User: The target is a fungal cytochrome b5 heme-binding domain-containing protein. The site mixes greasy side chains with charges and exposed backbone, so a nanobody must cover the former without stranding the polar groups away from water. How does this one start out?

Target: MVPPTTTKPPPKPSAKRGKVMLAPGHGPLDWANLKKSGQDLRGVDTLLRVTPSMLKEHRTRDDAWSAFNGKVYNVTSYLPYHPGGEKELMRVAGRDGSKLFALTHAWVNLDYMLDACLIGFLVPEP

Starting nanobody: DVQLQASGGGSVQAGGSLRLSCVASQNISNGDIMGWYRQVPGSQRERVALIMDDRTSYAGSVEGRFTISRDNAKNSIYLQMNNLKPEDSAVYYCRAYIGGDYWGQGTQVTVSS

Co-folded model of the target and the binder:
Amino acid sequence: MVPPTTTKPPPKPSAKRGKVMLAPGHGPLDWANLKKSGQDLRGVDTLLRVTPSMLKEHRTRDDAWSAFNGKVYNVTSYLPYHPGGEKELMRVAGRDGSKLFALTHAWVNLDYMLDACLIGFLVPEP
Amino acid sequence: DVQLQASGGGSVQAGGSLRLSCVASQNISNGDIMGWYRQVPGSQRERVALIMDDRTSYAGSVEGRFTISRDNAKNSIYLQMNNLKPEDSAVYYCRAYIGGDYWGQGTQVTVSS
Repeated sequence: MVPPTTTKPPPKPSAKRGKVMLAPGHGPLDWANLKKSGQDLRGVDTLLRVTPSMLKEHRTRDDAWSAFNGKVYNVTSYLPYHPGGEKELMRVAGRDGSKLFALTHAWVNLDYMLDACLIGFLVPEP
Repeated sequence: DVQLQASGGGSVQAGGSLRLSCVASQNISNGDIMGWYRQVPGSQRERVALIMDDRTSYAGSVEGRFTISRDNAKNSIYLQMNNLKPEDSAVYYCRAYIGGDYWGQGTQVTVSS
């Protein structure tokens, strides 16, 4: 397979420090509009009882699940809209992110932001 | 198979309240995922509320106005709907995952301006 000739990513904004600059069209209003659009953000047809082993199977940029306060979300579509950037959110892909997020973020209302992405609840291994 | 019987729908003026009930034909337990969905003709079913154990989740459009609860002794879940709006008009379906994925037949809620 020949590697694609890729366009370099846009340069980082030189004057803005601290946070990753999001691509245009990925602000909070854009996320709200996507949630209302009827697009399938869950990727599953049913409610799931998700074990940690199941969660670990969904840890890539193209297929990312995470759990927060006992609820499991498909965060794949949200990654470009996350104010802290995709890399930060990917740290909890395939994992229960509750404790790690508490150490690094104030109580962001992820339940409200991710309501259209809910796929089930985290349960113990049998 | 599990059968789910939804009831409690009806007509109400905007600002009013209704309480929906859903009774399962088999025992339910805290670990079962159960909930309420709604559908307006011509649209996809929309999740309204879910419950498992003491954990709940609500659609943003109903949060603060609707409350889901469960009574395992009566094999039932409930949806208390307060401050109803015309846009809450829909057929409401209960859903349960009890070793399989089951739906009730639905109950109509109509909210007049």

Expert: All structures and binding effects here are inferred by computation, not observed. Numbering is sequential along each chain, with no antibody scheme. Binder I33, L50 and M52 meet a strand surface around target F121, while CDR3 lies by target T46 and R49. Each step is compared with the reference, the best design so far.

User: Is binding impaired by R55M in CDR2?

Expert: Yes, it is predicted to be impaired. Binder R55 hydrogen-bonds to the backbone of target G70 and L122 and rests against G70 and F121. Methionine cannot donate those bonds, which may matter in this setting, though the variant has no reliable pose to check.

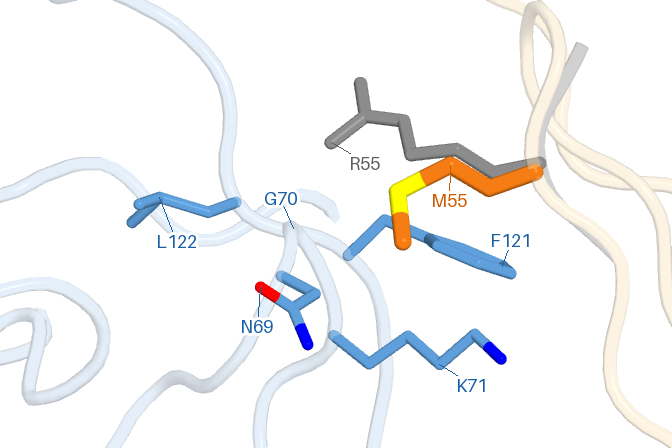
R55M overlaid on the earlier pose near target G70, F121 and L122, with the old side chain gray, the new orange and the target blue. Only one of the repeated predictions is pictured each time, with dashes for its possible hydrogen bonds; the description keeps to bonds found in a majority of the models.

User: Is the I33W, T56Q variant a stronger binder?

Expert: No, it is predicted to be weaker, and its placement is uncertain. Binder I33, in CDR1, nestles against target L47, R49 and F121, while T56, in CDR2, only grazes K71. Tryptophan may be too bulky, but the two effects cannot be separated.

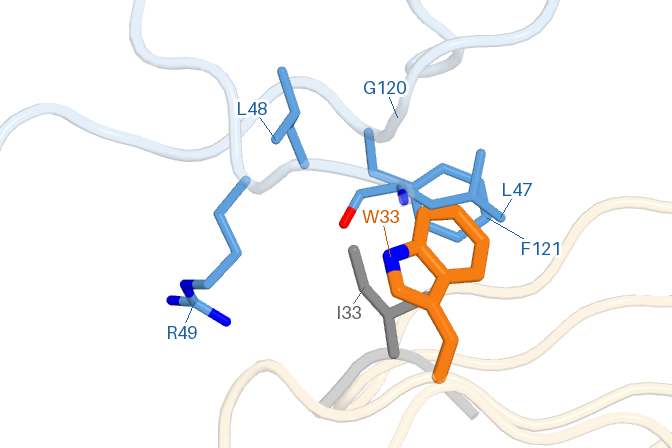
I33W beside target L47, R49 and F121.

User: Evaluate how R95Y in CDR3 affects this binder.

Expert: It probably underperforms the reference. Binder R95 hydrogen-bonds to target T46 and the D45 backbone, and lies against T46 and L47. A rigid, neutral ring may suit this polar loop poorly, although no dependable pose emerges.

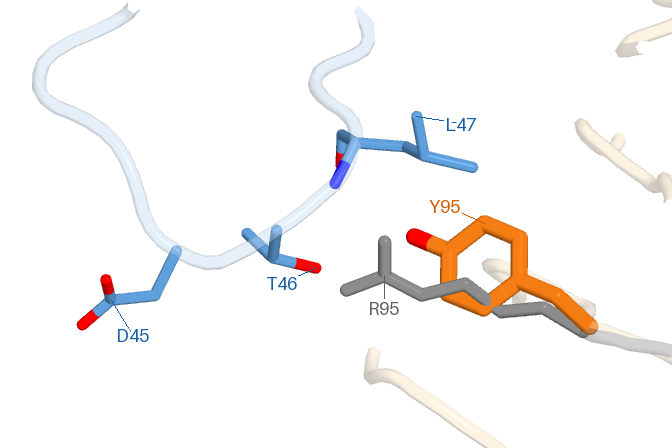
R95Y overlaid on the earlier pose near target D45, T46 and L47.

User: Would G31A with D101E be worth keeping?

Expert: No, predicted binding declines. The backbone of binder G31, in CDR1, hydrogen-bonds to target R49, and D101, in CDR3, bonds to T46. Alanine restricts the backbone and glutamate lengthens the acid's reach. Either could disturb a bond, but the new geometry is unresolved.

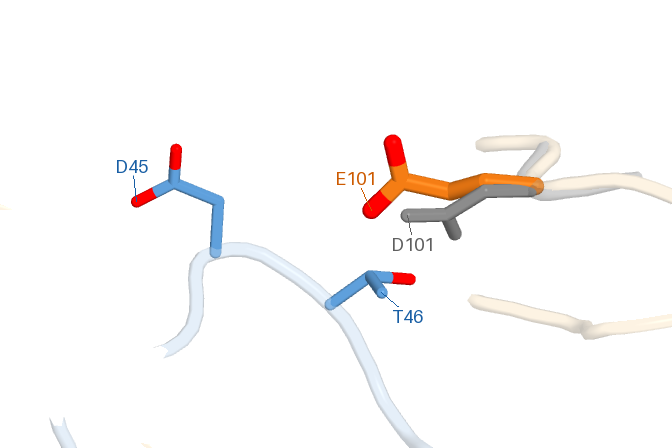
D101E overlaid on the earlier pose near target D45 and T46.

User: Do I33M and D101T make this a weaker binder?

Expert: Yes, weaker in the prediction, with no trustworthy pose. Methionine trades the branched shape of binder I33 for a flexible chain, perhaps fitting target L47 and F121 less snugly. Threonine removes the charge beside target T46. Neither can be blamed alone.

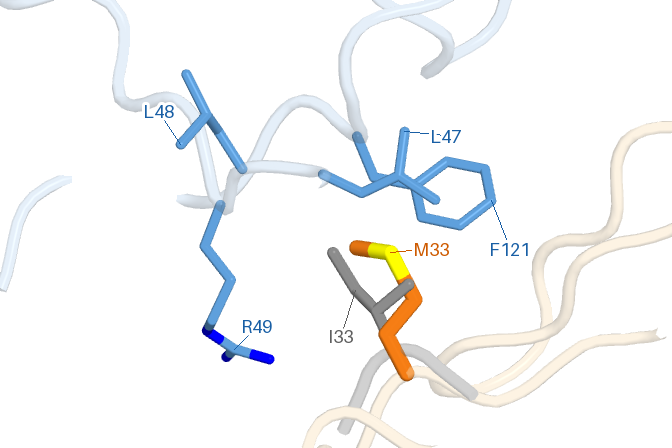
I33M beside target L47, R49 and F121.

User: Is binding impaired by M52W plus Y97L?

Expert: Yes, the model suggests so, and it cannot place the variant reliably. Binder M52, in CDR2, touches target F121 and V123, where tryptophan might be crowded. In CDR3, leucine removes the Y97 ring that leans on target R49. Either could be responsible.

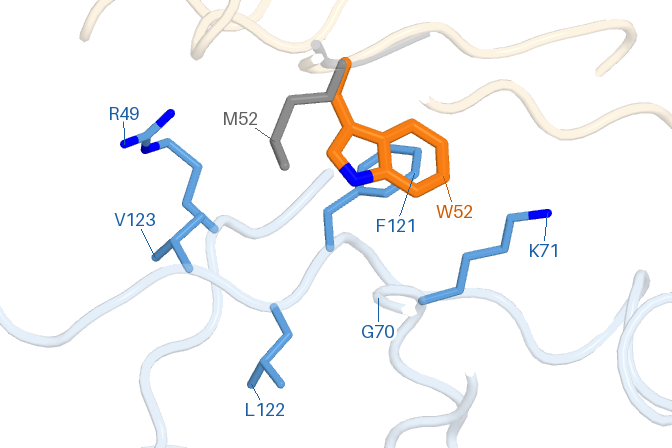
M52W overlaid on the earlier pose near target F121 and V123.

User: Is the S57A variant a stronger binder?

Expert: Yes, it is predicted to be stronger. Binder S57, in CDR2, only brushes target K71 and L118, whereas alanine settles against K71 and F121. Its methyl group plausibly makes better use of the space than a hydroxyl with no target partner. This becomes the reference.

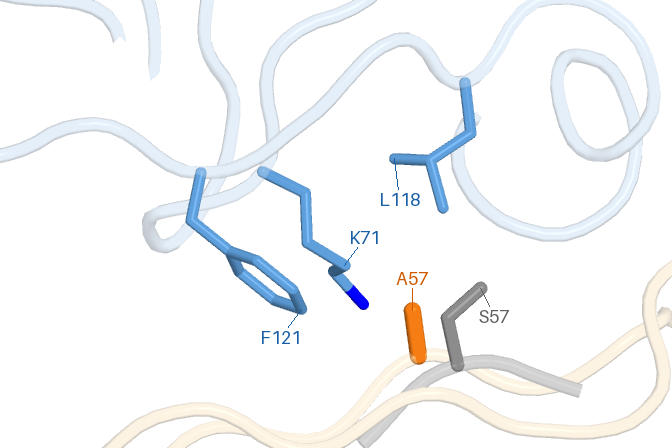
S57A beside target K71, L118 and F121.

User: Evaluate how Y97H compares with that reference.

Expert: It probably matches it. Binder Y97 rests on target R49, while histidine instead hydrogen-bonds to T46. Meanwhile, binder A57 loses its contact with target F121, so gains and losses may cancel. The reference keeps tyrosine.

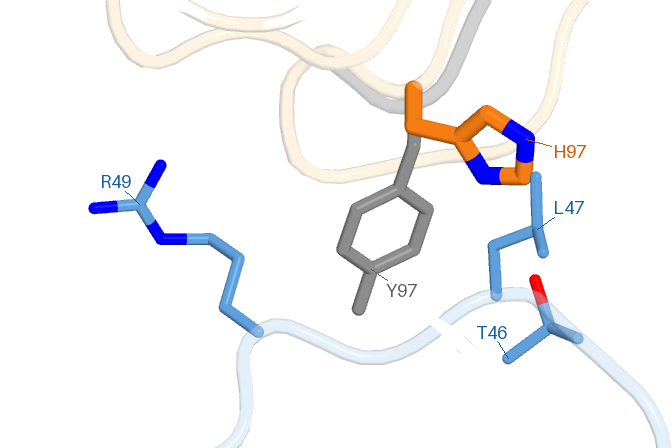
Y97H beside target T46, L47 and R49.

User: If D32K and A57N were adopted, would they be worth keeping?

Expert: No, computed binding declines sharply, leaving no credible pose. In the reference, binder D32 of CDR1 forms a salt bridge with target R49, so lysine would turn attraction into repulsion. Asparagine also replaces the methyl touching target K71 and F121, and its share of the loss is unknown.

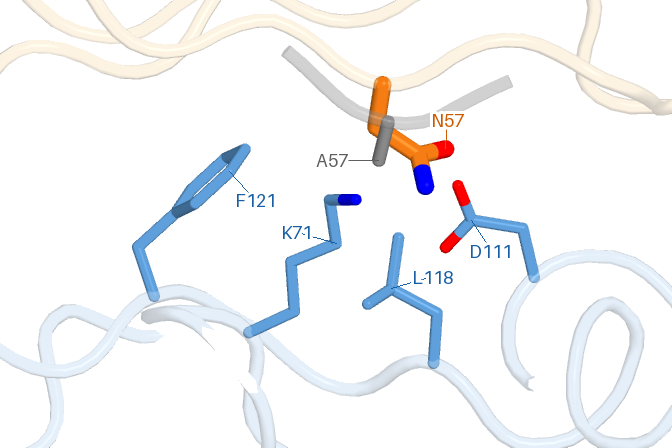
A57N beside target K71, L118 and F121.

User: Do R55W and T56W weaken the binder?

Expert: Yes, it is predicted to be much weaker. Binder R55 gives up its bonds to the backbone of target G70 and L122, and T56 had only skimmed K71 and F121. Two adjacent indoles may overcrowd CDR2, though no firm pose confirms that.

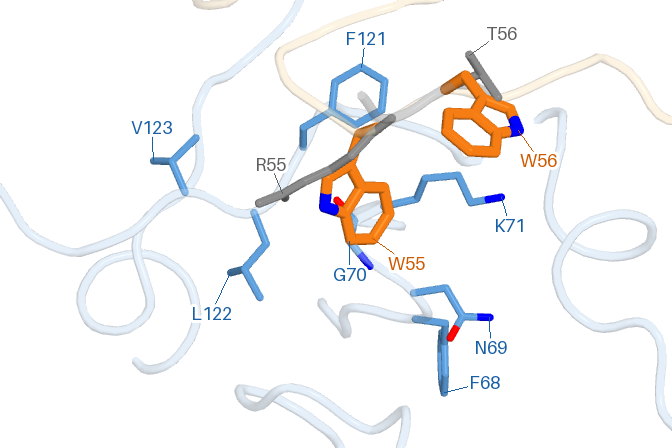
R55W and T56W overlaid on the earlier pose near target G70, K71, F121 and L122.

User: Is binding impaired by A57D with D101S?

Expert: Not at all; it is predicted to be enhanced. Binder D57 gives up alanine's contact with target F121 but stays against K71 and forms a salt bridge with it. S101 loses the hydrogen bond to target T46 and hardly reaches it. The charge pair is an appealing explanation, but the replacements arrive together. Both enter the reference.

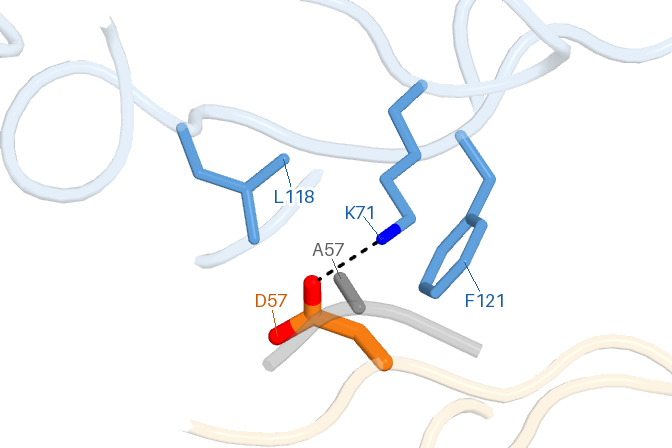
A57D beside target K71, L118 and F121.

User: Is the D57Y, Y97R variant a stronger binder?

Expert: No, it is expected to be far weaker, and its pose is unsettled. Tyrosine removes the salt bridge from binder D57 to target K71. Binder Y97, which now lies on target T46 and L47, becomes a cation near target R49. Both changes could be electrostatically costly.

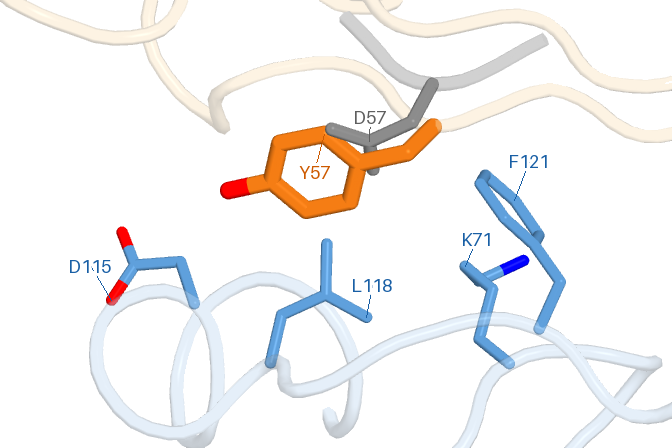
D57Y beside target K71, D115, L118 and F121.

User: Evaluate R55I combined with D57N.

Expert: It probably underperforms the reference by a wide margin. Isoleucine cannot make binder R55's bonds to the target backbone, and it branches close to the main chain. Asparagine keeps D57's size but lacks the charge that pairs with target K71. Without a reliable pose, both remain suspects.

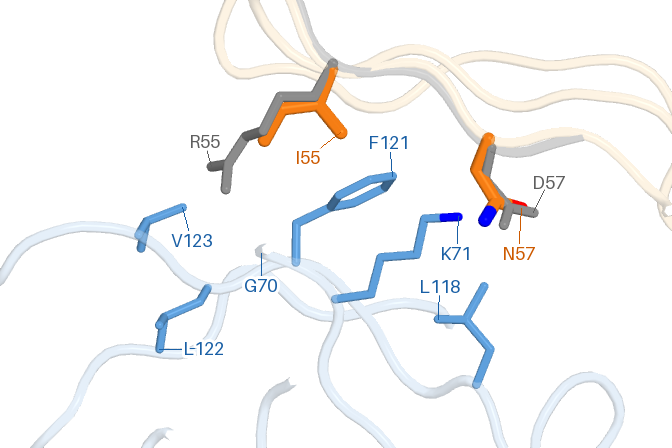
R55I and D57N overlaid on the earlier pose near target G70, K71, F121 and L122.

User: Would R55E with R95K be worth adopting?

Expert: No, modelled binding falls steeply, with no convincing pose. Glutamate at binder position 55 would present a negative charge to the backbone carbonyls of target G70 and L122, a likely mismatch. Binder R95 by now only grazes target D45, so its contacts say little about lysine's effect.

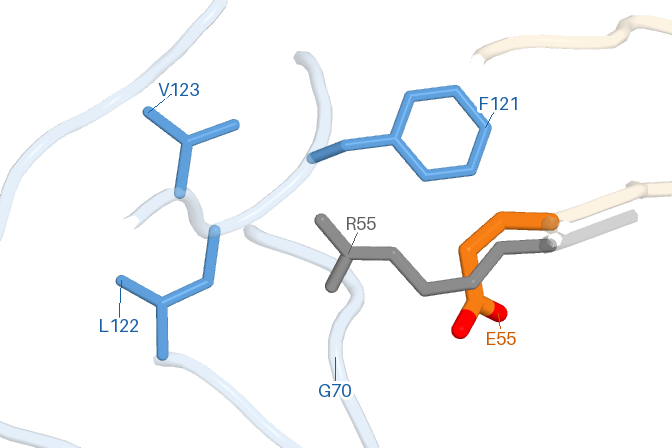
R55E beside target G70, F121 and L122.

User: Do I33L and S101D make this a weaker binder?

Expert: Yes, far weaker by prediction, and the variant cannot be placed with confidence. Leucine shifts the branch point of binder I33, possibly spoiling its fit against target L47, R49 and F121. Aspartate returns where S101 scarcely meets target T46. Their contributions are entangled.

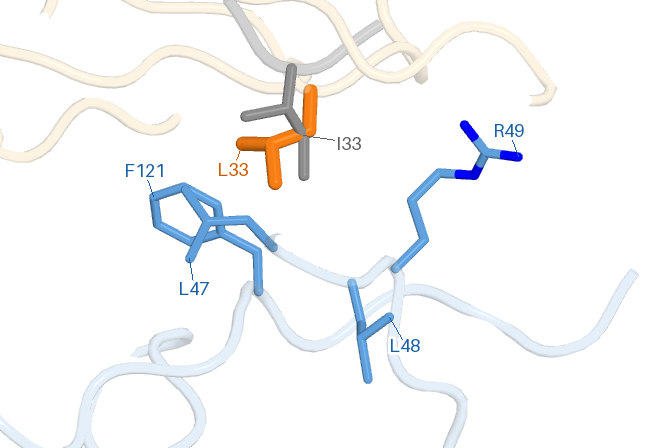
I33L beside target L47, R49 and F121.

User: Is binding impaired by R55M together with Y97H?

Expert: Not at all; predicted binding is enhanced. Binder M55 loses arginine's backbone bonds but lies against target G70 and F121. H97 keeps tyrosine's contact with target L47 and adds hydrogen bonds to T46 and the L47 backbone. Binder I33 also gains contact with target L48. Both replacements join the reference.

Earlier, R55M alone was unfavorable and Y97H about neutral. They may help each other, or depend on the D57 and S101 now present; these variants cannot tell which.

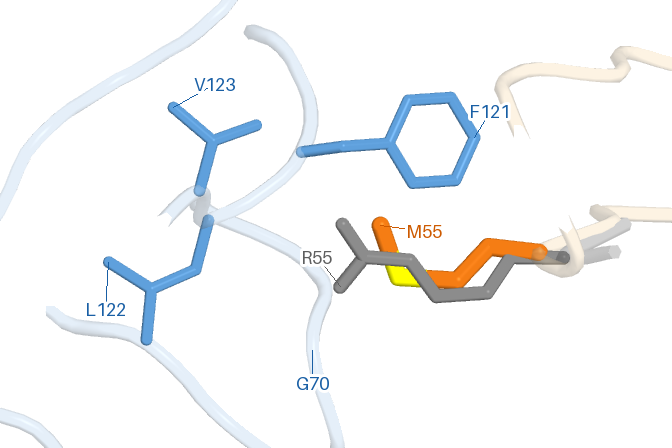
R55M beside target G70, F121 and L122.

User: Is the G31Q, D57Y variant a stronger binder?

Expert: No, it is predicted to be much weaker. Binder Q31 touches target R49, but glycine's backbone hydrogen bond to it is gone. Y57 rests on target K71 and L118 without the salt bridge. Both positions trade a polar bond for simple contact, apparently a poor exchange overall.

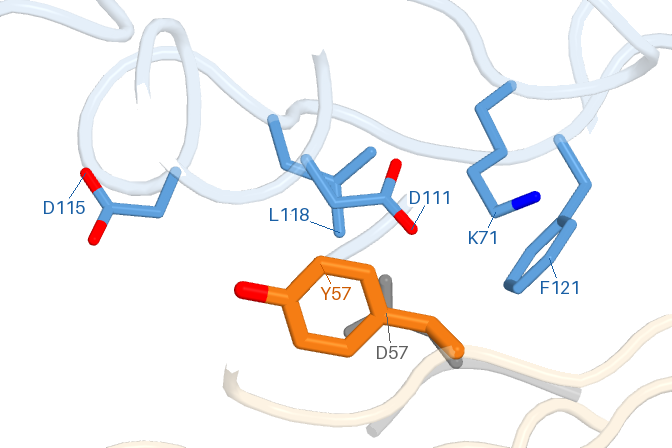
D57Y beside target K71 and L118.

User: Evaluate how I33V affects this binder.

Expert: It probably falls far below the reference, and no reliable pose remains. Binder I33 spans target L47, L48, R49 and F121. Valine keeps the branching but is one carbon shorter, which may leave a gap. This replacement stands alone, so the loss does trace to position 33.

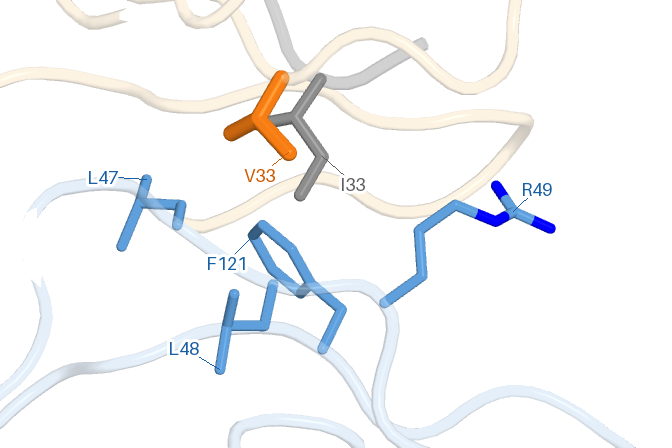
I33V beside target L47, L48, R49 and F121.

User: Which design is best overall, and what does this target want?

Expert: The best carries R55M, S57D, Y97H and D101S. It is predicted to bind far better than the start, with a confidently modelled interface.

Final nanobody: DVQLQASGGGSVQAGGSLRLSCVASQNISNGDIMGWYRQVPGSQRERVALIMDDMTDYAGSVEGRFTISRDNAKNSIYLQMNNLKPEDSAVYYCRAHIGGSYWGQGTQVTVSS

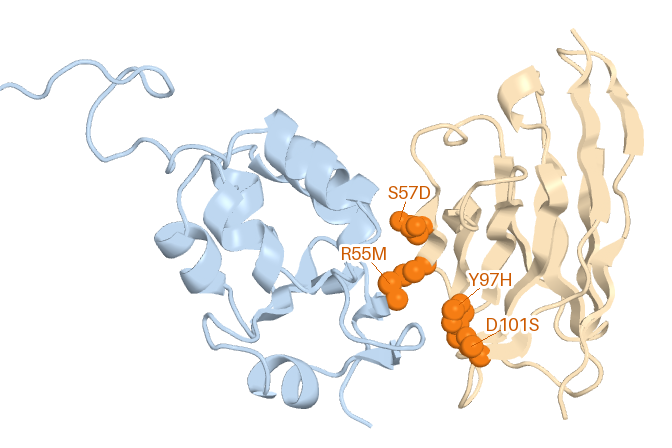
The final complex, with the target pale blue, the binder pale orange and side chains that differ from the start as orange spheres.

The predictions favor a closely fitted hydrophobic center: binder I33, L50, M52 and M55 around target F121, extending to L47 and V123. Isoleucine looks best at 33, since every alternative appears in a poorer design, though only valine is tested alone. Methionine at 55 is favored only alongside H97, D57 and S101.

Around that center, they favor compact polar partners: aspartate at binder 57 for target K71, histidine at 97 for T46 and the L47 backbone, and glycine at 31, whose backbone bonds to R49. Serine at 101 accompanies a gain while contributing little contact. Binder framework R47 bonds to the target D115 backbone and touches L118 despite lying near the like-charged R42, but it is never varied.

The predictions argue against large aromatics at binder 33, 52 and 55 through 57, new positive charges near target R49, an acid at binder 55, and removing the charge at 57. Those warnings rest on paired replacements, so they are less certain than the preference for isoleucine over valine at 33.